# Fitting a nanobody to a cofactor biosynthesis domain

How does a binder grip a surface where greasy side chains lie among charges and exposed backbone? It must cover the nonpolar parts while giving partners to the polar groups it cuts off from water. That is the problem posed by this target, a dinitrogenase iron-molybdenum cofactor biosynthesis domain-containing protein from Thermoanaerobacteraceae.

Target sequence: MVKVAVGSNDKVHLSDKHFGMSKFFIIFEVDENSNFKKVEERENPYGDGKHRHAETEEIMEVLKDCDVLIGKSMGKESQRRIKEEWNKTPIVAKEVEMVEEAMKFYCEKYL

Starting nanobody: DVQLVESGGGVVQPGGSLRLSCVASGYTSGIDVYGWYRQAPGKEREKVAHIISNGSTGYADSAKGRFTISRDESKNTVYLQMNSLRPEDTAAYYCRAVDPQRQEIYWGQGTLVTVSS

Computed backbone of the complex, before any changes:
Amino acid sequence: MVKVAVGSNDKVHLSDKHFGMSKFFIIFEVDENSNFKKVEERENPYGDGKHRHAETEEIMEVLKDCDVLIGKSMGKESQRRIKEEWNKTPIVAKEVEMVEEAMKFYCEKYL
Amino acid sequence: DVQLVESGGGVVQPGGSLRLSCVASGYTSGIDVYGWYRQAPGKEREKVAHIISNGSTGYADSAKGRFTISRDESKNTVYLQMNSLRPEDTAAYYCRAVDPQRQEIYWGQGTLVTVSS
């Protein structure tokens, strides 16, 4: 079982802002057949989609149960810390617009 | 760069077993997913199994119940235990490694498995 978090401001599209600014994290589970299902629309208490964003530590508090983090934008230092300090996989999917497209991309390309 | 070297292929009779190995070397710290794929003569390459750094595994329908993917982190080695082999399992088997952050996919050169009477 792999848990994947996708950053979004409207629960349908990936946020075009930094991952930590997302109003929501849409949580998916991936099964043994590489099929995914949405299991939660998690609010980000540290991000408002506009100005306020979570620090890396705050992201890891909110998403400690997640293995993979997908967004359109993440800073390189945040990506390094997520991978090296927290042992999670950050993915920047710049060309993906929809939350479900991000999950199809992950499952089809990487699994 | 990451290098993957497969071994363990050979000729076995139907019903037999083989264990494939894939030794990973080089810049492996970013690899999150290892997998096995196969390609039979005249067919497209198809997924067999994957294993993720958190220990989660996935299998193609053709492999479920007969094949097991596993990893020995101390040896940087990924295994495919293949039991109850059938003639249709005859293929070249390829190790695959994925670094999702760098968007890099690496392949080994393959090891041949022949299941024949």
């Amino acid at each position: 079982m792999v848990k994947v978090a996708v950053g979004s401001n409207d629960k349908v599209h990936l946020s075009d802002k930094h991952f930590g600014m997302s109003k929501f994290f849409i949580i998916f589970e991936v099964d043994e057949n590489s099929n995914f299902k949405k299991v939660e629309e998690r609010e980000n208490p540290y991000g408002d989609g506009k100005h306020r964003h979570a620090e890396t530590e705050e992201i890891m508090e909110v998403l400690k149960d997640c293995d993979v983090l997908i967004g359109k934008s993440m800073g390189k230092e945040s990506q390094r810390r997520i991978k090296e300090e927290w042992n999670k996989t950050p993915i920047v999917a710049k060309e993906v617009e929809m939350v479900e497209e991000a999950m199809k991309f992950y499952c089809e390309k990487y699994l | 760069d990451v290098q993957l070297v497969e071994s363990g292929g050979g000729v076995v009779q139907p019903g037999g077993s083989l264990r494939l190995s894939c030794v990973a070397s080089g810049y492996t710290s970013g690899i999150d997913v290892y997998g096995w794929y196969r390609q039979a003569p005249g067919k497209e390459r198809e997924k067999v199994a994957h294993i993720i750094s958190n220990g989660s595994t996935g299998y193609a329908d053709s492999a479920k119940g007969r094949f097991t993917i596993s990893r020995d982190e101390s040896k940087n080695t990924v295994y495919l235990q293949m039991n109850s082999l059938r003639p249709e399992d005859t293929a070249a088997y390829y190790c695959r490694a994925v670094d999702p952050q760098r968007q890099e996919i690496y392949w080994g050169q393959g090891t041949l498995v022949t299941v024949s009477s």

All structures and changes in binding here are computed predictions, not measurements. Numbering runs sequentially along each chain, not by an antibody scheme. Every substitution is made in the binder, on the baseline, meaning the best design so far.

## D to E at position 32, S to D at position 56

Q: What is your verdict on this pair: help, hindrance or neither?

A: A predicted hindrance. In CDR1, position 32 trades its hydrogen bond and packing with target T89 for a salt bridge to target K83. In CDR2, position 56 keeps its bond to target M1 but stops packing there, and binder Y59 loses its backbone bond to target E32. The salt bridge apparently cannot repay these losses.

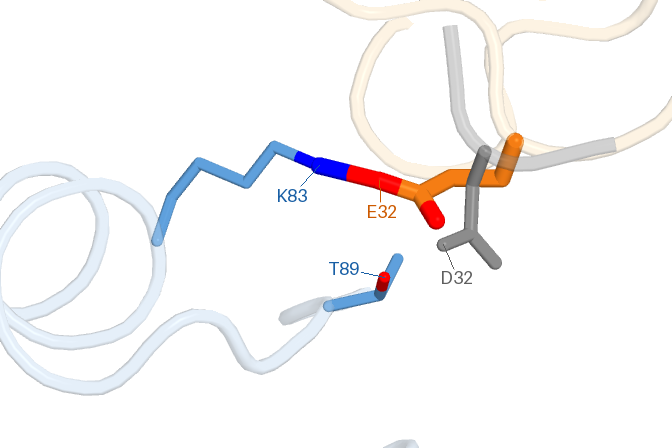
D to E at position 32 beside target K83 and T89, with the old side chain gray, the new orange and the target blue. The close-ups each come from a single predicted structure, whose polar contacts are dashed; the description keeps to bonds found in a majority of the models.

## G to N at position 58, I to W at position 105

Q: Is this mutant worse at binding than the baseline?

A: Yes, it is predicted to be far worse. Binder G58 originally grazes target E32, while I105 in CDR3 rests against target K109. Both replacements add bulk, but the mutant cannot be placed reliably, so contacts offer no explanation.

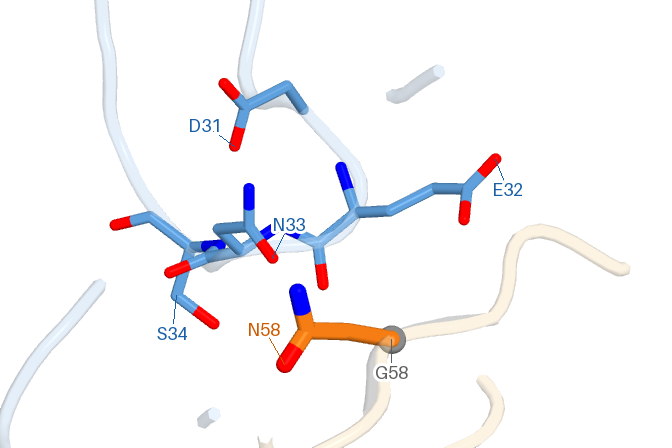
G to N at position 58, overlaid on the baseline pose, with target D31, E32, N33 and S34.

## D to E at position 32, R to F at position 96

Q: Do these substitutions raise binding?

A: They don't; predicted binding drops sharply, and no trustworthy pose emerges. In the baseline, binder D32 bonds to target T89, and R96 in CDR3 to the backbone of target K109 and Y110. Phenylalanine cannot supply arginine's hydrogen bonds, though either substitution could be responsible.

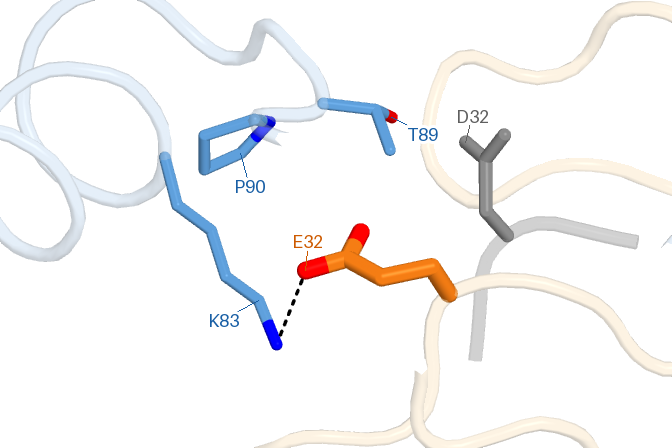
D to E at position 32, with target K83, T89 and P90.

## P to F at position 100

Q: How does phenylalanine at this CDR3 position change affinity?

A: It lowers predicted affinity greatly. The ring keeps proline's contacts with target T89, I91 and Y110 and adds Y106. However, binder D32 and S56 lose hydrogen bonds and Q101 loses its packing, suggesting that the bulk displaces other parts of the interface.

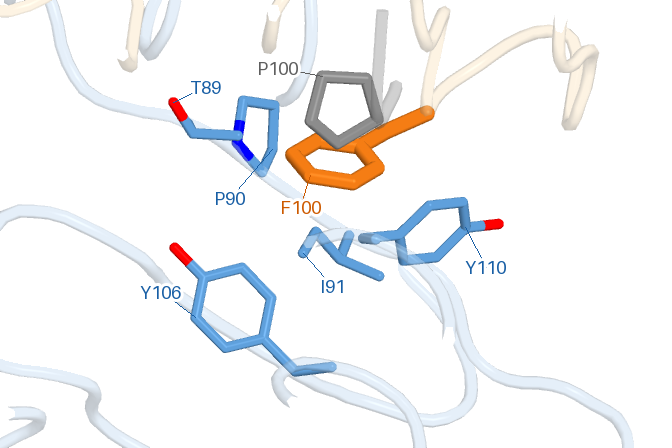
P to F at position 100, with target T89, I91, Y106 and Y110.

## Q to V at position 101

Q: If the baseline acquires this valine, which way does binding move?

A: Upward, by prediction, and this becomes the baseline. Both residues lie against target P90, so the contact is unchanged. A nonpolar side chain plausibly suits that proline ring better than an amide does.

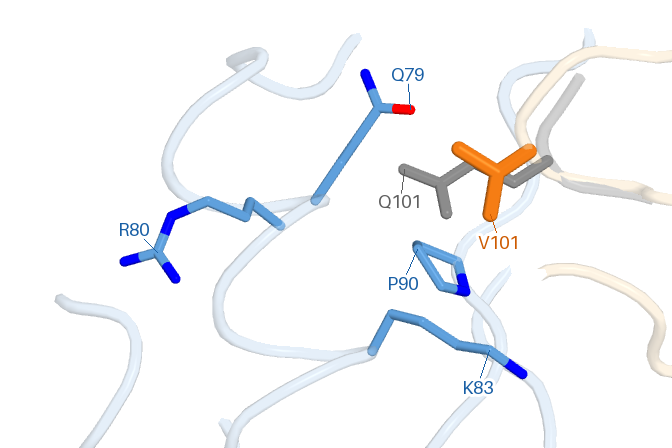
Q to V at position 101, with target Q79, R80, K83 and P90.

## R to W at position 96, V to A at position 101

Q: Would you call this pair a help, a hindrance or neither?

A: A large predicted hindrance. Tryptophan leans on target Y110 and L111 but gives up arginine's bonds to the target backbone, while alanine scarcely reaches target P90. Either loss may matter.

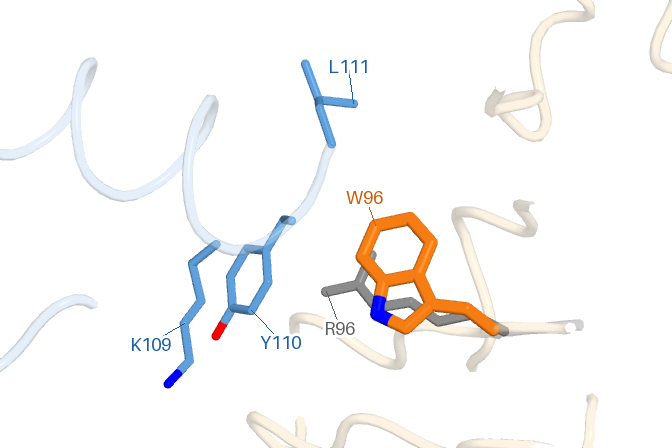
R to W at position 96, with target K109, Y110 and L111.

## V to F at position 98

Q: Does this CDR3 mutant bind worse than the baseline?

A: Yes, far worse as modelled. Position 98 still meets target Y110, but binder I52, S56 and P100 lose packing against target V2, M1 and I91, respectively. The larger ring may prop the surfaces apart.

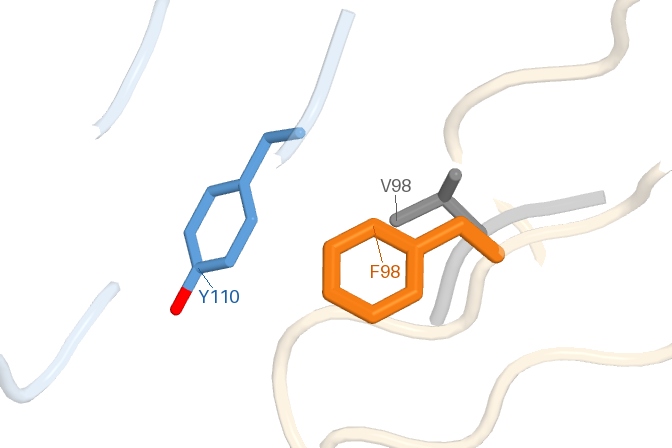
V to F at position 98, with target Y110.

## N to L at position 54

Q: Can you say whether leucine here raises binding?

A: It doesn't; computed binding falls. In this baseline, N54 in CDR2 only brushes target M1, V2 and D67. Leucine presses against D67, probably a poor partner for a greasy group, and binder S56 loses its hold on target M1.

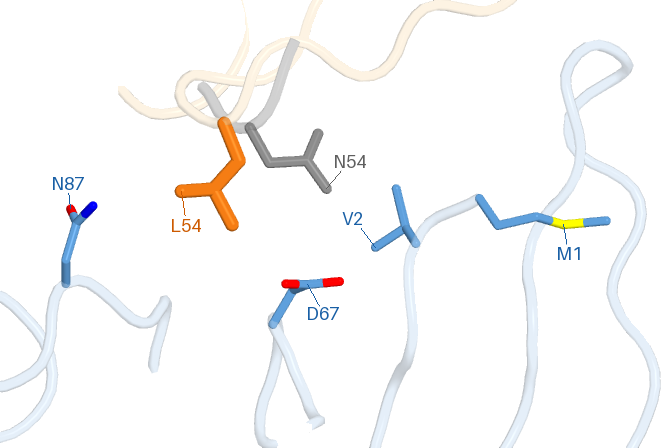
N to L at position 54, with target M1, V2, D67 and N87.

## I to Q at position 31, S to Y at position 56

Q: What does this pair do to affinity?

A: It is expected to lower it. Position 31 loses a faint contact with target K83. Tyrosine keeps serine's contacts with target M1 and reaches V2, but binder I52 leaves V2, so one contact may simply displace another.

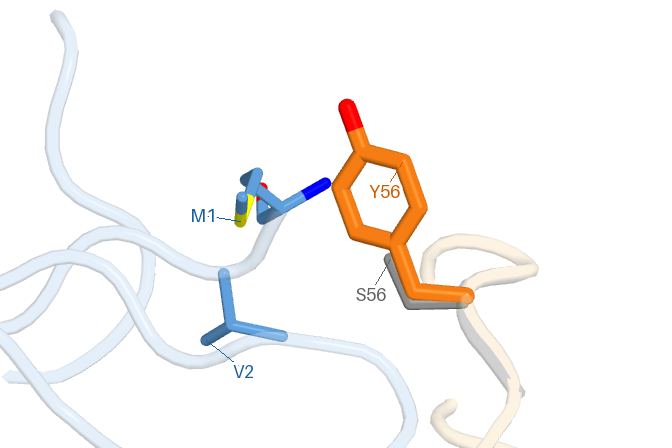
S to Y at position 56, with target M1 and V2.

## Y to F at position 27, S to R at position 29, V to M at position 101, R to G at position 102

Q: Suppose the baseline takes all four: where does binding go?

A: Upward in the prediction, giving a new baseline. Methionine extends the contact from target P90 to Q79 and K83. Binder R29 settles against K83, which serine only grazed, and the binder's G30 backbone bonds to it. Positions 27 and 102 have no lasting contact before or after. Enclosing K83 may outweigh contacts lost by binder S56 and R96, but no substitution earns sole credit.

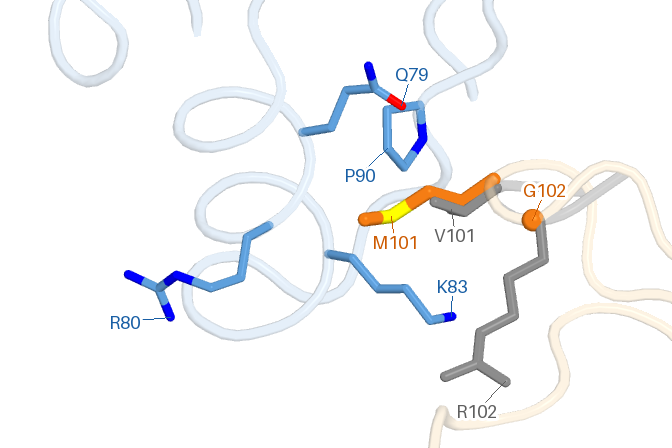
V to M at position 101 and R to G at position 102, with target Q79, R80, K83 and P90.

## Y to L at position 59

Q: Is leucine here a help, a hindrance or neither?

A: Neither, really: predicted binding is about level, and the baseline stays. This CDR2 position bonds to target E32 backbone to backbone, which leucine can also do.

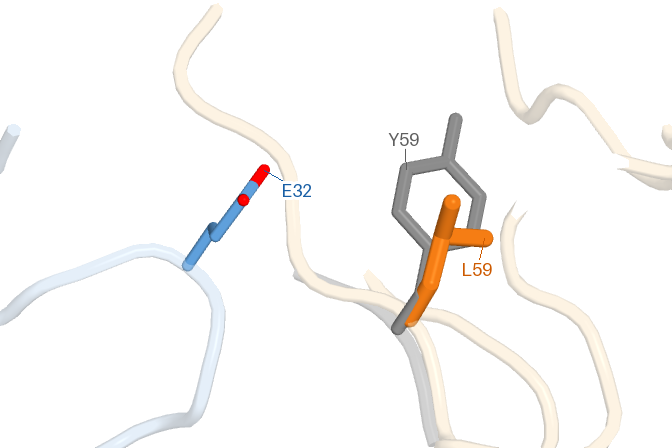
Y to L at position 59, with target E32.

## R to Y at position 29, G to H at position 30, D to E at position 32, Y to H at position 59

Q: Is this mutant a weaker binder than the baseline?

A: Yes, it is predicted to be weaker. Position 29 loosens on target K83, and position 30 loses its bond there. Glutamate keeps the K83 salt bridge that binder D32 now makes, but not the hydrogen bond to target T89. Binder H59 loses the backbone bond to target E32. These losses may add up.

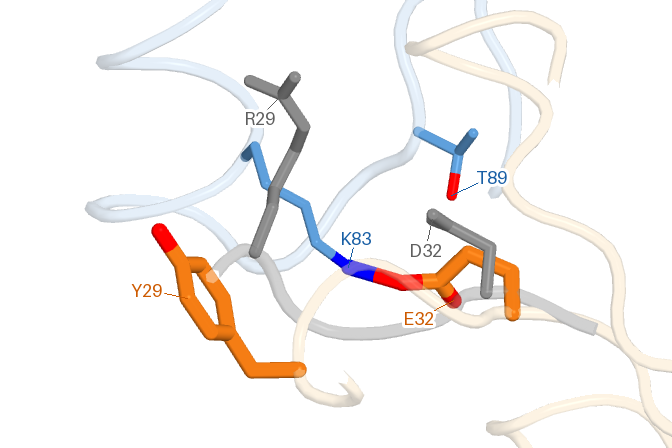
D to E at position 32 and R to Y at position 29, with target K83 and T89.

## S to T at position 56, R to F at position 96

Q: Does this pair raise binding?

A: It doesn't; modelled binding falls steeply. Threonine exchanges a bond to the target M1 backbone for packing against V2. Phenylalanine loses the bond to the target K109 backbone and finds no stable partner. Every mutant replacing binder R96 fares badly, although none changes it alone.

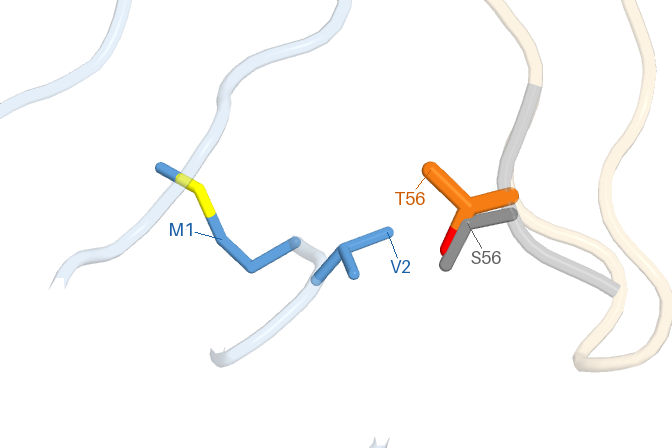
S to T at position 56, with target M1 and V2.

## M to N at position 101

Q: How does asparagine here change affinity?

A: Predicted affinity drops heavily. The shorter, polar side chain leaves target Q79, K83 and P90, and binder R29 and G30 also release K83. New contacts with target Y110 apparently do not compensate. Methionine may therefore help hold CDR1 in place.

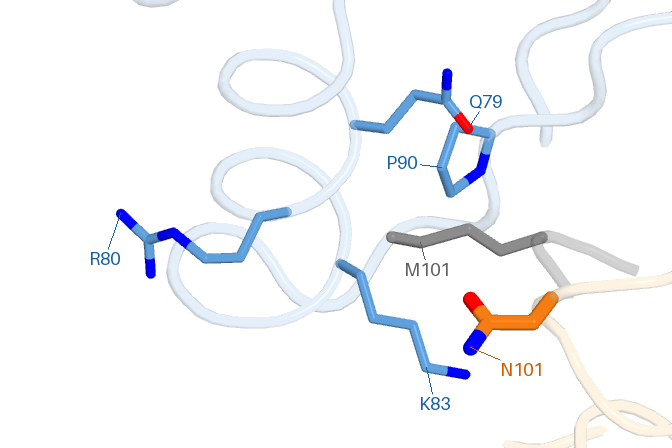
M to N at position 101, with target Q79, R80, K83 and P90.

## G to S at position 30, N to S at position 54, P to I at position 100, M to N at position 101

Q: Were the baseline to acquire these, which way would binding move?

A: Far downward, by prediction. Binder S30 and S54 preserve bonding to target K83 and D67, while isoleucine swaps target T89 for Y106. Asparagine bonds to the backbone of target P90 and V92 in place of methionine's packing. Added hydrogen bonds seem a poor substitute for that nonpolar cover.

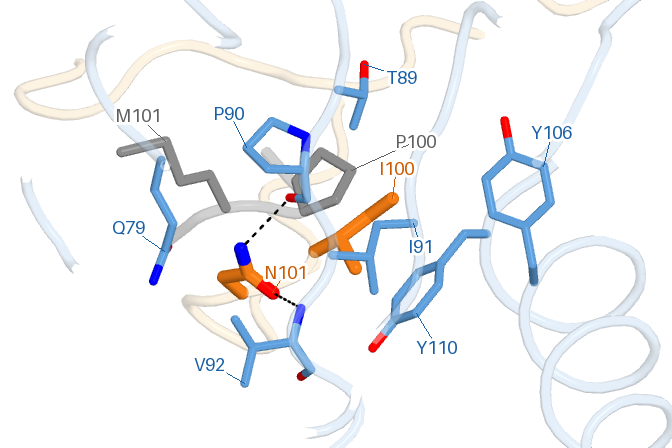
M to N at position 101 and P to I at position 100, with target P90, I91, V92, Y106 and Y110.

## D to L at position 32, I to E at position 105

Q: Your verdict on this pair: help, hindrance or neither?

A: A severe predicted hindrance, with no dependable pose. Leucine cannot reproduce aspartate's polar bonds to target K83 and T89. Glutamate might look suited to target K109, but it replaces an isoleucine already nestled there. Their effects cannot be separated.

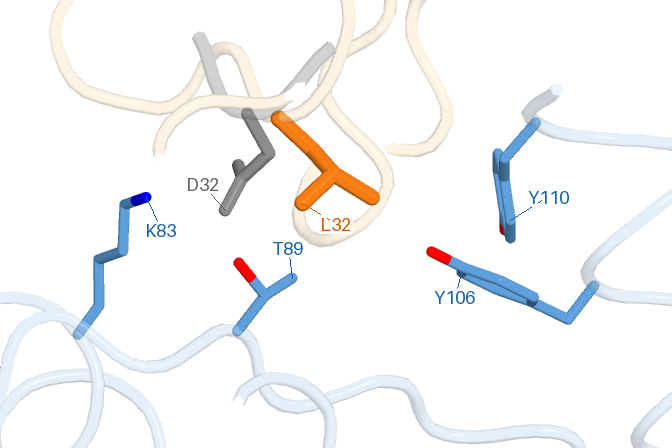
D to L at position 32, with target K83, T89, Y106 and Y110.

## I to T at position 52, Y to F at position 59

Q: Is this CDR2 mutant worse at binding than the baseline?

A: No, it is predicted to be better, and both substitutions carry forward. Threonine keeps contact with target V2 but gives up L111, and phenylalanine retains the backbone bond to target E32. These contacts do not explain the gain.

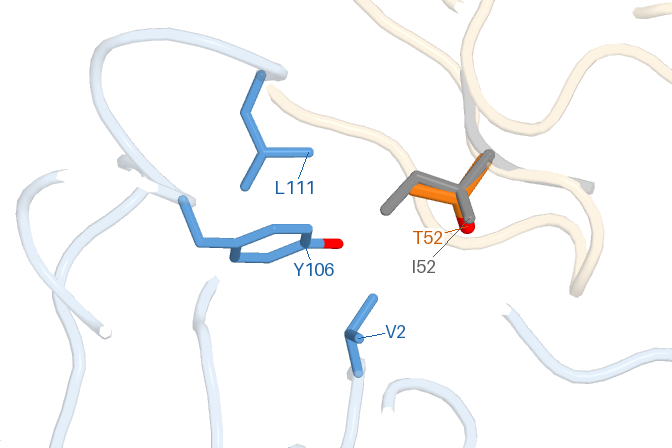
I to T at position 52, with target V2, Y106 and L111.

## P to M at position 100

Q: Would you say methionine here raises binding?

A: It doesn't; predicted binding falls. Like phenylalanine, it adds target Y106 to proline's contacts. Binder R96 and Q103 gain hydrogen bonds, but G30 loses its bond to target K83. Proline's rigidity may matter more than extra reach.

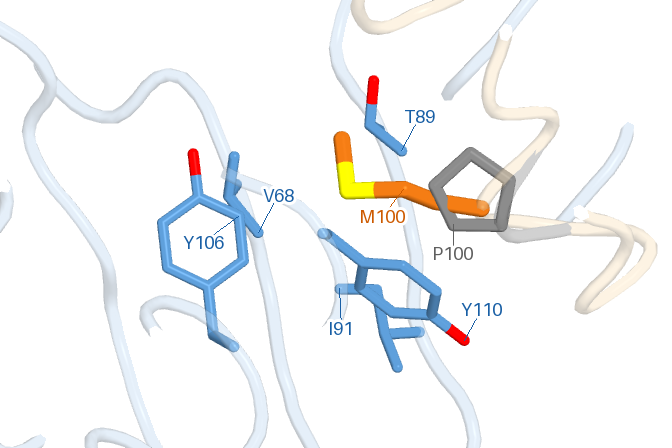
P to M at position 100, with target T89, I91, Y106 and Y110.

## What this target wants from a binder

The best design carries Y to F at position 27, S to R at 29, I to T at 52, Y to F at 59, Q to M at 101 and R to G at 102. It is predicted to bind far better than the start, with a confidently modelled interface.

Final sequence: DVQLVESGGGVVQPGGSLRLSCVASGFTRGIDVYGWYRQAPGKEREKVAHITSNGSTGFADSAKGRFTISRDESKNTVYLQMNSLRPEDTAAYYCRAVDPMGQEIYWGQGTLVTVSS

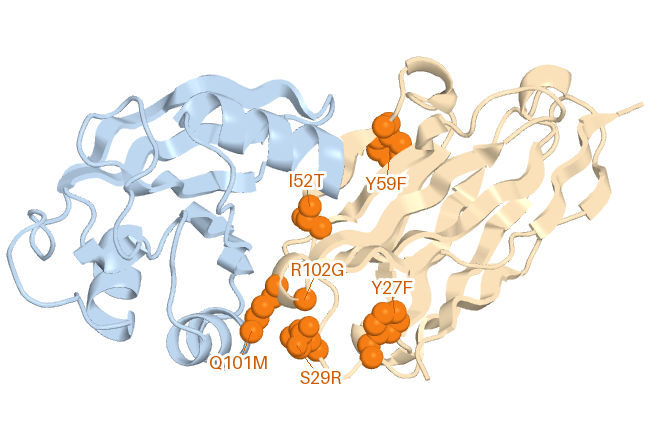
The final complex, with the target pale blue, the binder pale orange and side chains that differ from the start as orange spheres.

The predictions favor a nonpolar side chain at binder position 101, with methionine spanning target P90 and the helix bearing Q79, R80 and K83. Nearby, they favor compact V98 and P100 against target Y110. They also favor keeping binder D32 for target K83 and T89, G30 for K83, and R96 for the K109 backbone, although that evidence comes from combined substitutions.

In CDR2, small polar residues at 52, 54 and 56 suit target M1, V2 and D67, while position 59 bonds through its backbone and accepts tyrosine, leucine or phenylalanine. Binder V33, K47 and H50 surround target L111 but remain untested. The predictions argue against bulk at 98 or 100, leucine at 54, asparagine at 101, and new contacts bought at the cost of established ones.